# A nanobody against a DUF4440 domain-containing protein

## The starting design and how it sat

The starting design was a 114-residue nanobody, seated against the strands and adjoining loops of a DUF4440 domain-containing protein. Nothing was measured: all structures and effects on binding were computed.

Target sequence: MIPTNSAAEQDVRRTVTHLHQAMVDARTDVLEDLLDPGYTLTHLTGEVQPREAWFAAIRSRAFEYHHIREVATAVALEPDVAVVTGRGIVTATIHGMRHPWRLAFVMRFVRTGGRWVAMNAQYSTW

Starting nanobody: QVQLQESGGGLVQAGGSLRLSCAASGSIFSGYFMGWYRQAPGKQREFVAISNDRNTMYAGSVKGRFTISRDNAKNTVYLQMNSLEPEDTAVYYCNVSNDDDEYWGQGTQVTVSA

The predicted pose of the binder on its target:
């Protein structure tokens, strides 16, 4: 079925794009507003990183996001929960290794106070 | 154009070792990334290891057991696989890439028996 283009789905899609732009801009202040305090990121390597450790890696430039091309996304939507699955090419320097990473992701969101807040993300390859 | 040929796969008992090789035909410059991915039947392709001239990165499931290395003079990348387990059974693919180009090998089967 073609995904519904409800206002809620469009809001979630915009939130994902906003999150990706904040990563490229190294705006951890913006990311703080988009991510739950308990947010975790599971990396391609299998490492689970807490939000604050991820912010520290961005601020120290251990993680530098240069460019993110969203290739495909799909949204599974409930009234206050969304799961976004997607694929992208993430050109990033990770601990000194700049590479156009082929990343598939699953991001889980909860709607709080009229906006979508990311609870976790899991990354793999595609 | 670059073509990649993997070799060194085969059947090995758990706890054993294998060394995979990937030879590139054509010119490979120091700016290329060389890496290994694997795919078991019915599963998605999984990252294993990647290297450039100075740095390496490994999947957590293989770190400490597998070592990627390269010989730029021979245009060859290697994967030394030690302490193999049945869960390492997969087709292993060599990958060579830079900002503009990406090349894949045809794969070599690794089968680890209990």
């Amino acid at each position: 079925m073609i995904p519904t283009n409800s206002a809620a789905e469009q809001d979630v899609r915009r939130t994902v794009t906003h999150l990706h732009q904040a990563m490229v801009d190294a705006r951890t202040d913006v990311l703080e507003d988009l991510l739950d305090p308990g947010y975790t990121l599971t990396h391609l390597t299998g490492e689970v990183q807490p939000r604050e450790a991820w912010f520290a890696a961005i601020r120290s430039r251990a993680f530098e996001y240069h460019h993110i091309r969203e290739v495909a996304t799909a949204v599974a939507l409930e009234p206050d929960v969304a799961v976004v699955t997607g694929r992208g090419i993430v050109t990033a320097t990770i601990h000194g290794m700049r590479h156009p990473w082929r990343l598939a992701f699953v991001m889980r969101f909860v709607r709080t106070g009229g906006r979508w807040v990311a609870m976790n993300a899991q990354y793999s390859t595609w | 154009q670059v073509q990649l040929q993997e070799s060194g796969g085969g059947l090995v008992q758990a706890g054993g070792s294998l060394r995979l090789s990937c030879a590139a035909s054509g010119s490979i410059f120091s700016g290329y990334f060389m890496g290994w991915y694997r795919q078991a039947p019915g599963k998605q392709r999984e990252f294993v290891a990647i290297s450039n001239d100075r740095n390496t990165m490994y999947a957590g499931s293989v770190k400490g057991r597998f070592t990627i290395s390269r010989d730029n003079a021979k245009n060859t990348v290697y994967l030394q696989m030690n302490s193999l387990e049945p869960e390492d059974t997969a087709v292993y693919y060599c990958n060579v890439s830079n900002d503009d180009d990406e090349y894949w090998g045809q794969g070599t089967q690794v089968t680890v028996s209990a």

Numbering ran sequentially along each chain, without an antibody scheme. In the binder's CDR1 loop, Phe33 rested on target Met97 and His99. From CDR2, Ile50 lay against target Met97, His99 and Trp101, and Met57 against target Thr45 and Trp101. In CDR3, Glu102 formed a salt bridge with target Arg102. The binder's framework also took part: Tyr37 met target Thr125, Phe47 met target Leu44, and Gly60 shared a backbone hydrogen bond with target Thr45.

Each trial was made from the current lead, initially this design, and its mutations were carried forward only if predicted binding improved.

## CDR2, its neighbours and the target's Met97 patch

Trial 1 introduced T56Y, and the variant was predicted to be about as good a binder as the current lead. Binder Thr56 had only grazed target Met97, and the larger tyrosine did the same. Neighbouring binder Asn55 settled against that methionine, to no evident benefit.

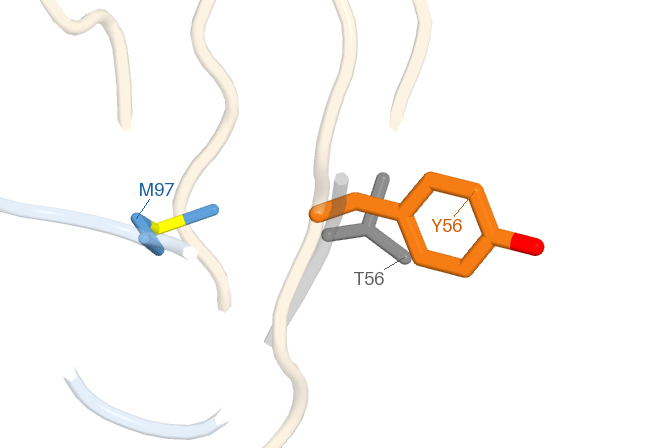
T56Y beside target Met97, with the old side chain gray, the new one orange and the target blue. Here and below, any dashes link polar atoms that lie close in one sampled model; the text counts only contacts that most of the models share.

With N55D/Y58W/S97K in trial 2, the binder ranked far below the current lead in predicted binding. The original residues had made glancing contacts: Asn55 with target Gly96 and Met97, Tyr58 with target Thr45, and Ser97 with target His99. The variant could not be placed reliably, and no single mutation could be blamed.

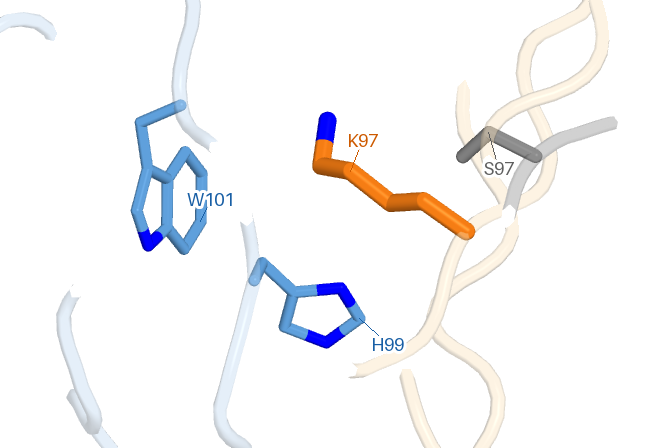
S97K with target His99 and Trp101.

In trial 3, the N52T/S97E variant was modelled to bind less tightly than the current lead. Binder Glu97 hydrogen-bonded to target His99, which serine had only brushed, and formed a salt bridge with target Arg102. Binder position 52 lost its faint contact with target Met97. Either that change or the cost of desolvating a carboxylate may have outweighed the new bonds.

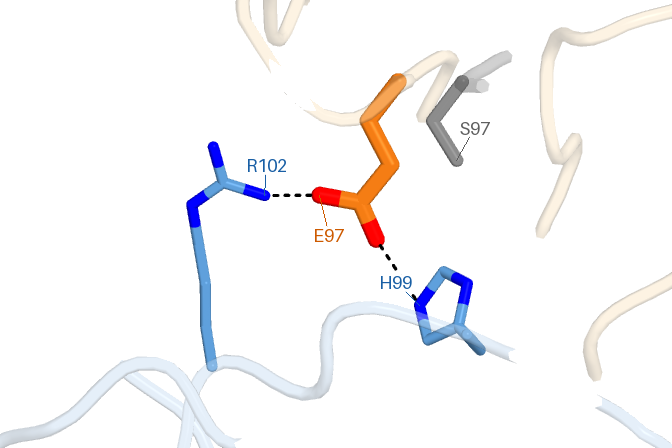
S97E with target His99 and Arg102.

Given I50Y/N52S/Y58S in trial 4, the model expected greatly diminished binding. No dependable pose emerged. Binder Ile50 had nestled against target Met97, His99 and Trp101, whereas Asn52 and Tyr58 had hardly reached the target. Tyrosine may have been too bulky for the isoleucine's place, although that mutation was not tested alone.

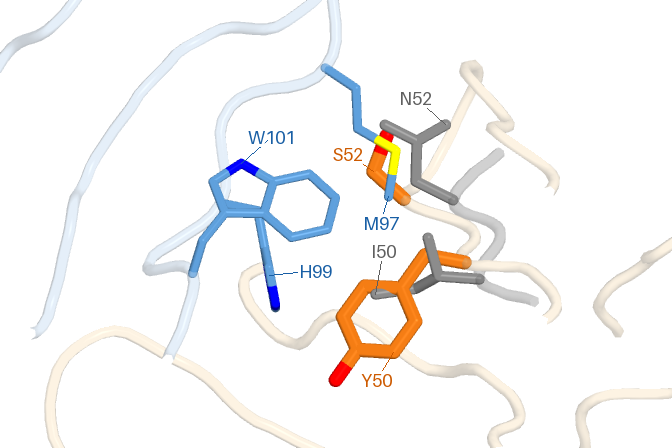
I50Y/N52S with target Met97, His99 and Trp101.

The predicted effect of I28V/Y32D in trial 5 was a large reduction in binding. Neither CDR1 residue had held a steady contact, and the variant's placement was uncertain, so contacts did not explain the result. The original side chains may have supported the loop's own shape.

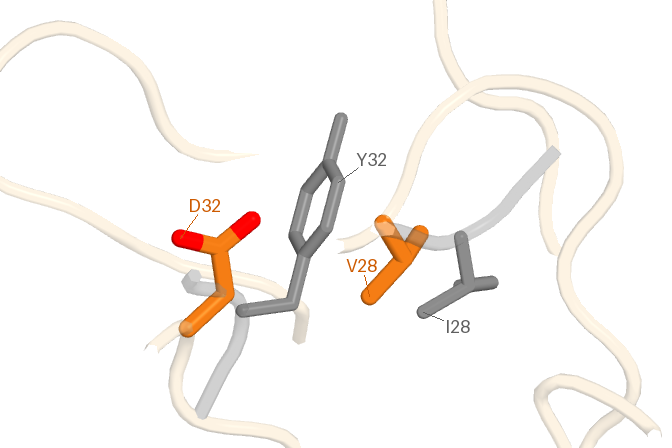
I28V/Y32D, with no target residue near enough to draw.

The N55G/Y58D variant of trial 6 was predicted to be a worse binder than the current lead. Binder Gly55 still skimmed target Met97 but no longer Gly96, while Asp58 brushed target Thr45 as tyrosine had. These small differences explained little, though glycine could have loosened CDR2.

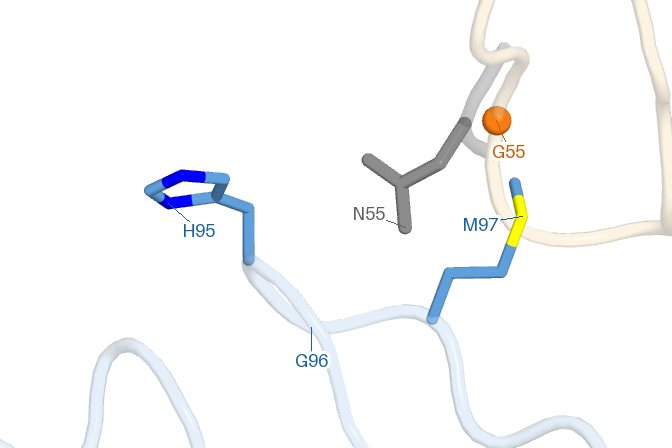
N55G with target His95, Gly96 and Met97.

With N55V alone in trial 7, predicted binding fell far below that of the current lead. Binder Asn55 had touched target Gly96 and Met97 only lightly, yet the valine variant found no convincing pose. Valine branches close to the backbone and lacks a hydrogen-bonding side chain, so the loop may have depended on asparagine's polarity or conformational preferences.

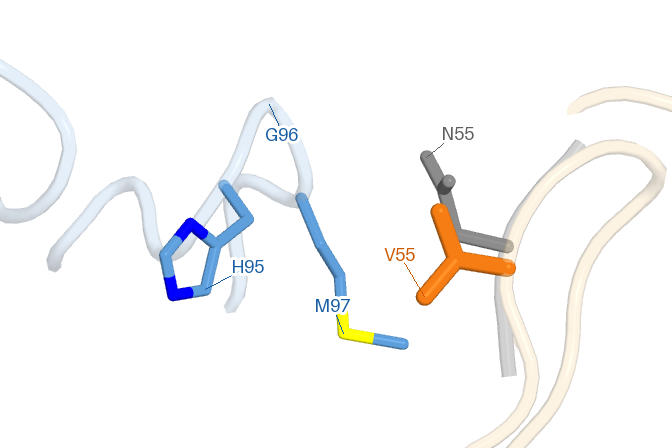
N55V beside target His95, Gly96 and Met97.

In trial 8, the M57A variant was computed to bind far more tightly, and it became the current lead. Binder Met57 had lain on target Thr45 and Trp101, whereas alanine sat against target His95 in a shifted pose. Binder Phe33 gained contact with target Pro100, and binder Gln44 hydrogen-bonded to target Gln122 and the Tyr123 backbone.

The shift cost the binder its Ile50 contact with target Trp101, its Gly60 bond to target Thr45 and its Glu102 salt bridge. Removing a long side chain apparently allowed a better overall fit despite those losses.

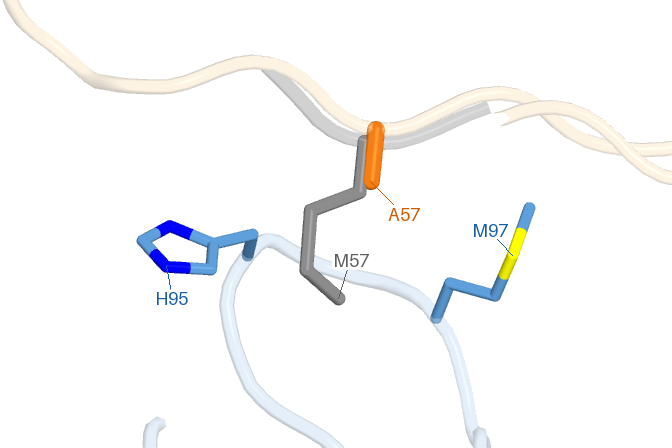
M57A with target His95 and Met97, the old binder laid onto the new pose.

## The CDR loops along target His95 to Arg102

Given F33H in trial 9, binding was expected to be greatly diminished. Binder Phe33 had covered target Met97, His99 and Pro100. Histidine traded the Pro100 contact for one with target Arg98 and hydrogen-bonded to its backbone. The pose moved too, exchanging framework hydrogen bonds, including those of binder Gln44, for new ones to target His99 and Thr125. A polar ring seemed a poor match for this partly hydrophobic patch.

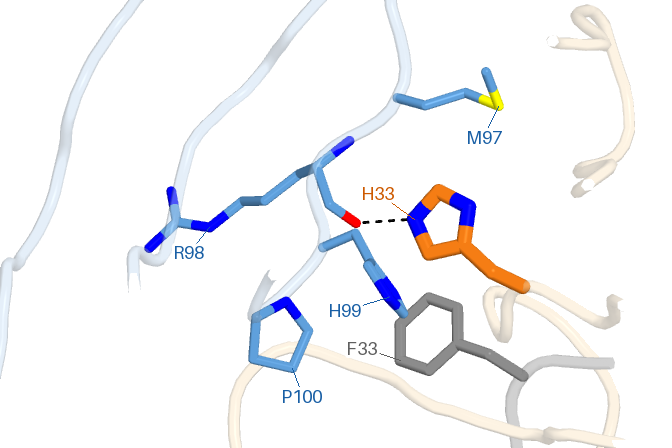
F33H with target Met97, Arg98, His99 and Pro100.

The computed effect of E102D in trial 10 was a large reduction in binding. Binder Glu102 had leaned on target Arg102, and the aspartate variant had no trustworthy pose. Because the charge was unchanged, the shorter reach may have mattered with this particular pose and loop sequence.

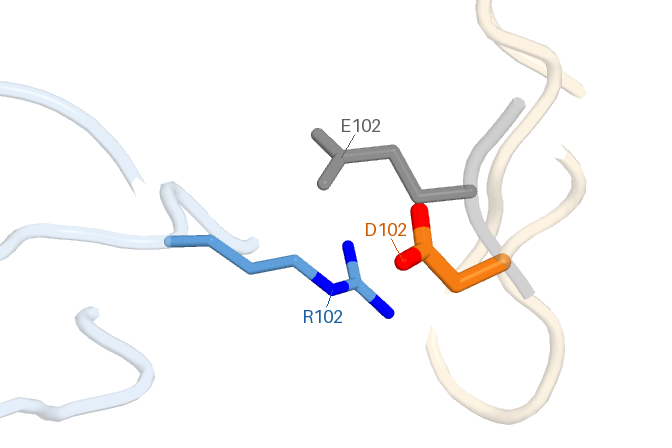
E102D beside target Arg102.

The A59Y/D100W/E102Q variant of trial 11 was predicted to be a far worse binder than the current lead. Binder Ala59 had sat against target Thr45, while Glu102 and, faintly, Asp100 had met target Arg102. The complex could not be modelled with confidence. Removing acids near an arginine and adding bulky rings were both plausible causes.

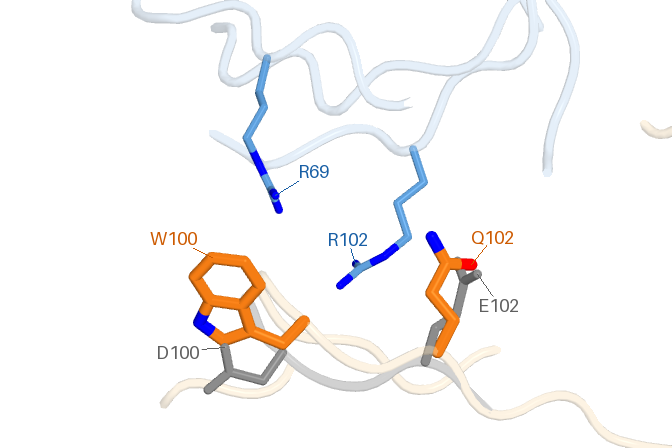
D100W/E102Q with target Arg69 and Arg102, the variant laid onto the earlier design's pose.

With F33P/R54K/D101E in trial 12, the binder ranked above the current lead in predicted binding, and all three mutations were kept alongside M57A. Binder Pro33 touched only target Met97, giving up phenylalanine's contacts with His99 and Pro100. Binder position 54 had no stable contact before or after, and position 101 lost a faint one with target Arg102.

The pose shifted, with binder Tyr37 hydrogen-bonding to target His99 and the backbones of binder Arg45 and Phe47 to target Thr125. The same framework exchange had accompanied F33H, so it could not explain the gain alone. Compact, rigid proline may have helped, but its effect was not isolated.

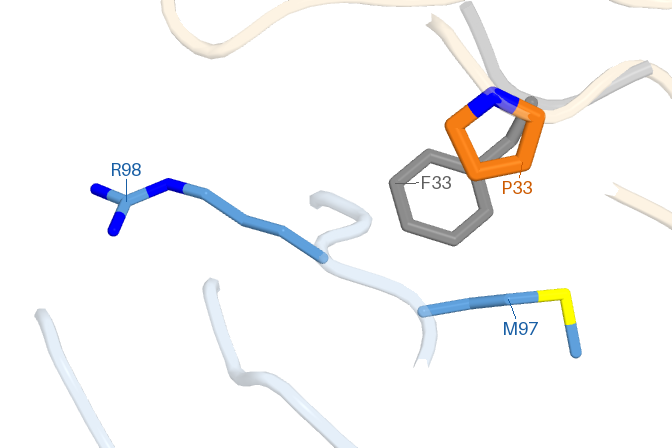
F33P with target Met97 and Arg98, the old binder laid onto the new pose.

In trial 13, the S51L/N55I variant was modelled to bind less tightly than the current lead. Binder Leu51 grazed target Met97 as serine had, and Ile55 rested on target His95 and Met97 as asparagine had. The added hydrophobic bulk thus found no new partners. Binder Arg45 also came near target Arg102, a potentially repulsive pairing.

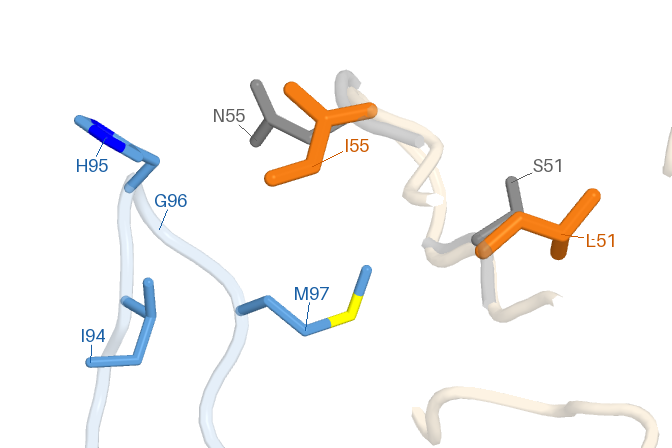
S51L/N55I with target Ile94, His95, Gly96 and Met97.

Given P33Q/E102Q in trial 14, the model expected much weaker binding. Binder Gln33 kept proline's contact with target Met97. Binder Gln102 lay against target Pro100 and bonded to its backbone, replacing the salt bridge to target Arg102 that glutamate had regained in the current lead. Binder Ser97 added a hydrogen bond to target His99. Neutral bonds may have been poor compensation for the charge pair, though losing proline could also have mattered.

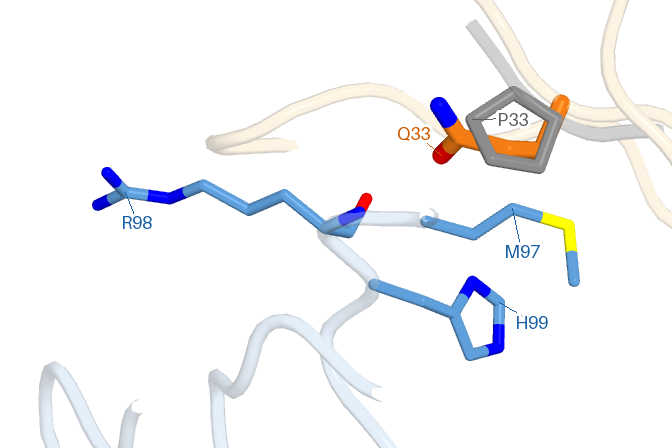
P33Q with target Met97, Arg98 and His99.

The predicted effect of S97G/E102D in trial 15 was an improvement, making this variant the current lead. Binder Asp102 kept the salt bridge with target Arg102 and also packed against it. Binder Ser97 had pressed on target Pro100, whereas glycine only skimmed His99 and Pro100. Binder Asp99 gained packing and a backbone hydrogen bond with target Thr91, and binder Asn95 replaced Tyr37 in bonding to target His99, while some other framework contacts lapsed.

E102D alone had fared very badly in trial 10. Glycine may have let CDR3 accommodate the shorter acid, or the pose adopted in trial 12 may have suited it.

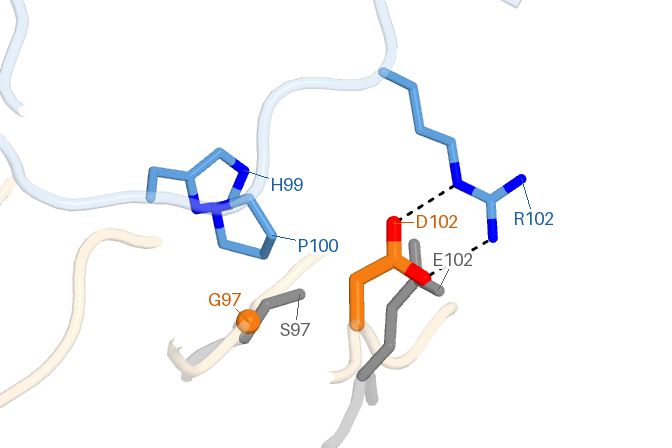
S97G/E102D with target His99, Pro100 and Arg102.

## The target's His95 loop and adjoining strands

The N55Y/T56L/A57S variant of trial 16 was predicted to be a worse binder than the current lead. Binder Tyr55 still touched target Gly96 but lost asparagine's hydrogen bond to that backbone and its packing against His95 and Met97. Binder Leu56 made no lasting contact, and Ser57 left target His95 to graze Thr45. Binder Asp99 also moved off target Thr91. A looser hold on the target's His95 loop was a likely cause.

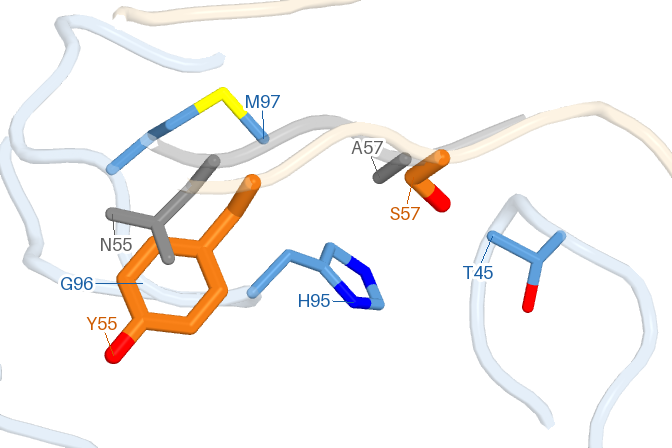
N55Y/A57S with target Thr45, His95, Gly96 and Met97.

With D102P in trial 17, the binder ranked far below the current lead in modelled affinity. Proline lay against target Ile89 and Pro100, abandoning the salt bridge with target Arg102, which now had the like-charged binder Arg45 nearby. A new salt bridge from binder Glu101 to target Arg69 did not compensate. This suggested that the acid's location mattered, although proline may also have distorted the backbone.

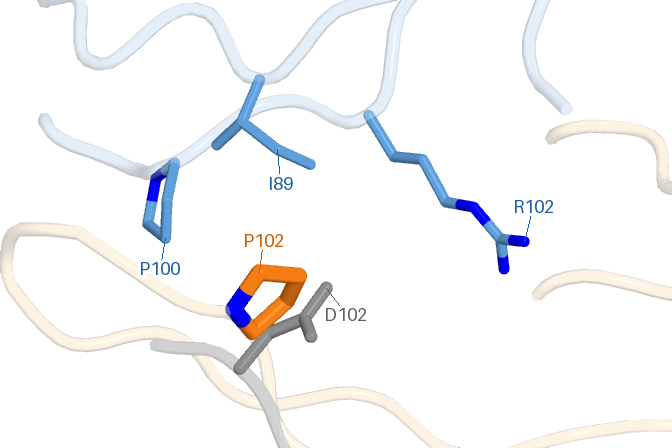
D102P with target Ile89, Pro100 and Arg102.

In trial 18, the P33L/A57M variant was computed to bind less tightly than the current lead. Both side chains touched more of the target: Leu33 added target Arg98 and His99, and Met57 exchanged target His95 for Thr45, Met97 and Trp101. However, binder Asn52 lost target Met97, and binder Asn55 lost target His95 and its bond to Gly96. In keeping with trial 8, methionine may have held CDR2 away from its preferred seat.

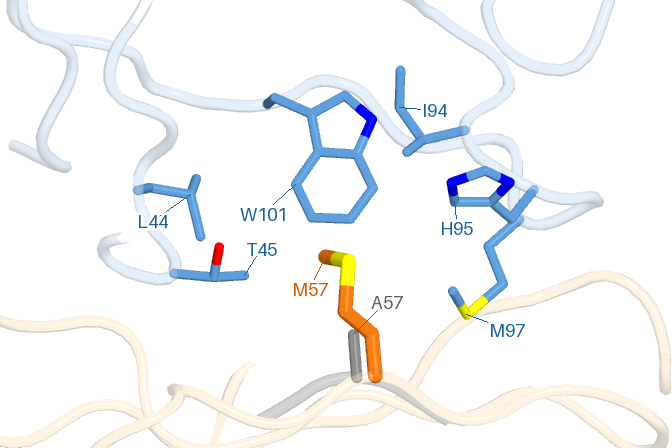
A57M with target Thr45, His95, Met97, Trp101 and their neighbours.

Given P33N/D99M in trial 19, binding was expected to diminish. Binder Asn33 stayed on target Met97 and added hydrogen bonds to target His99 and the Arg98 backbone. Binder Met99 rested on target Arg98 but gave up aspartate's salt bridge there and its hold on target Thr91. Binder Asn55 also slipped off target His95. These losses may have outweighed the added bonds, though the mutations were not tested separately.

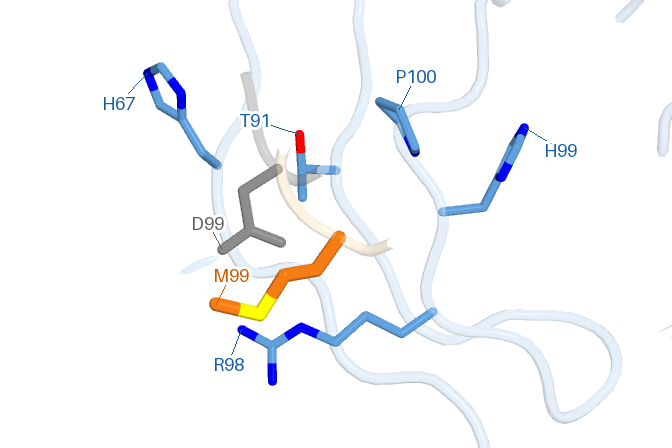
D99M with target His67, Thr91, Arg98, His99 and Pro100.

## The whole interface

The best design came from trial 15 and carried F33P/R54K/M57A/S97G/D101E/E102D. It was predicted to bind far better than the starting nanobody, and its interface was modelled with confidence.

Final nanobody: QVQLQESGGGLVQAGGSLRLSCAASGSIFSGYPMGWYRQAPGKQREFVAISNDKNTAYAGSVKGRFTISRDNAKNTVYLQMNSLEPEDTAVYYCNVGNDDEDYWGQGTQVTVSA

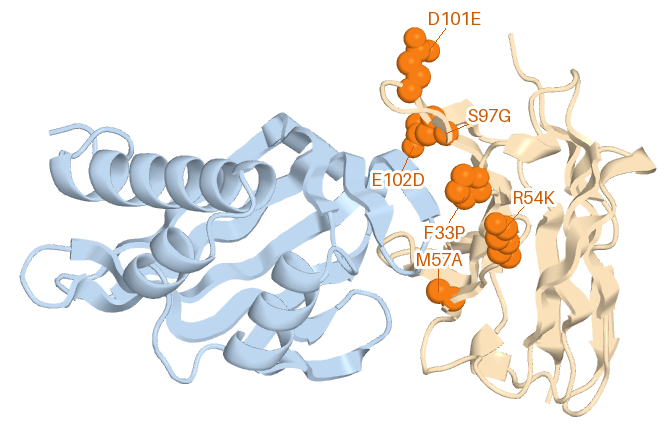
The final complex, with the target pale blue, the binder pale orange and side chains that differ from the start as orange spheres.

The predictions favored compact binder side chains around target His95 and Met97. Alanine at binder position 57 had the clearest support, as it gave a large gain alone. Binder Pro33 rested on target Met97, though it arrived with other mutations, and aliphatic Ile50 covered target Met97, His99 and Trp101. Binder Asn52 and Asn55 offered small amides to the backbone of target Gly96, and every variant that replaced either fared worse.

In CDR3, the predictions favored acids facing the target's arginines: binder Asp99 at target Arg98, and binder position 102 at target Arg102, where the suitable length depended on context. Binder Asn95 added a hydrogen bond to target His99. The framework completed the interface, with Tyr37 and Arg45 on target Thr125, Phe47 on target Leu44 and Thr45, Gly60 bonded to target Thr45, and Trp104 on target Arg102.

The changes to avoid, by these predictions, were restoring methionine at binder position 57, replacing Asn55, putting a polar side chain at 33 and removing the charge at 102. Extra contacts often accompanied weaker predicted binding, so preserving the fit of CDR2 and the charge pairs of CDR3 appeared to matter more than adding bonds.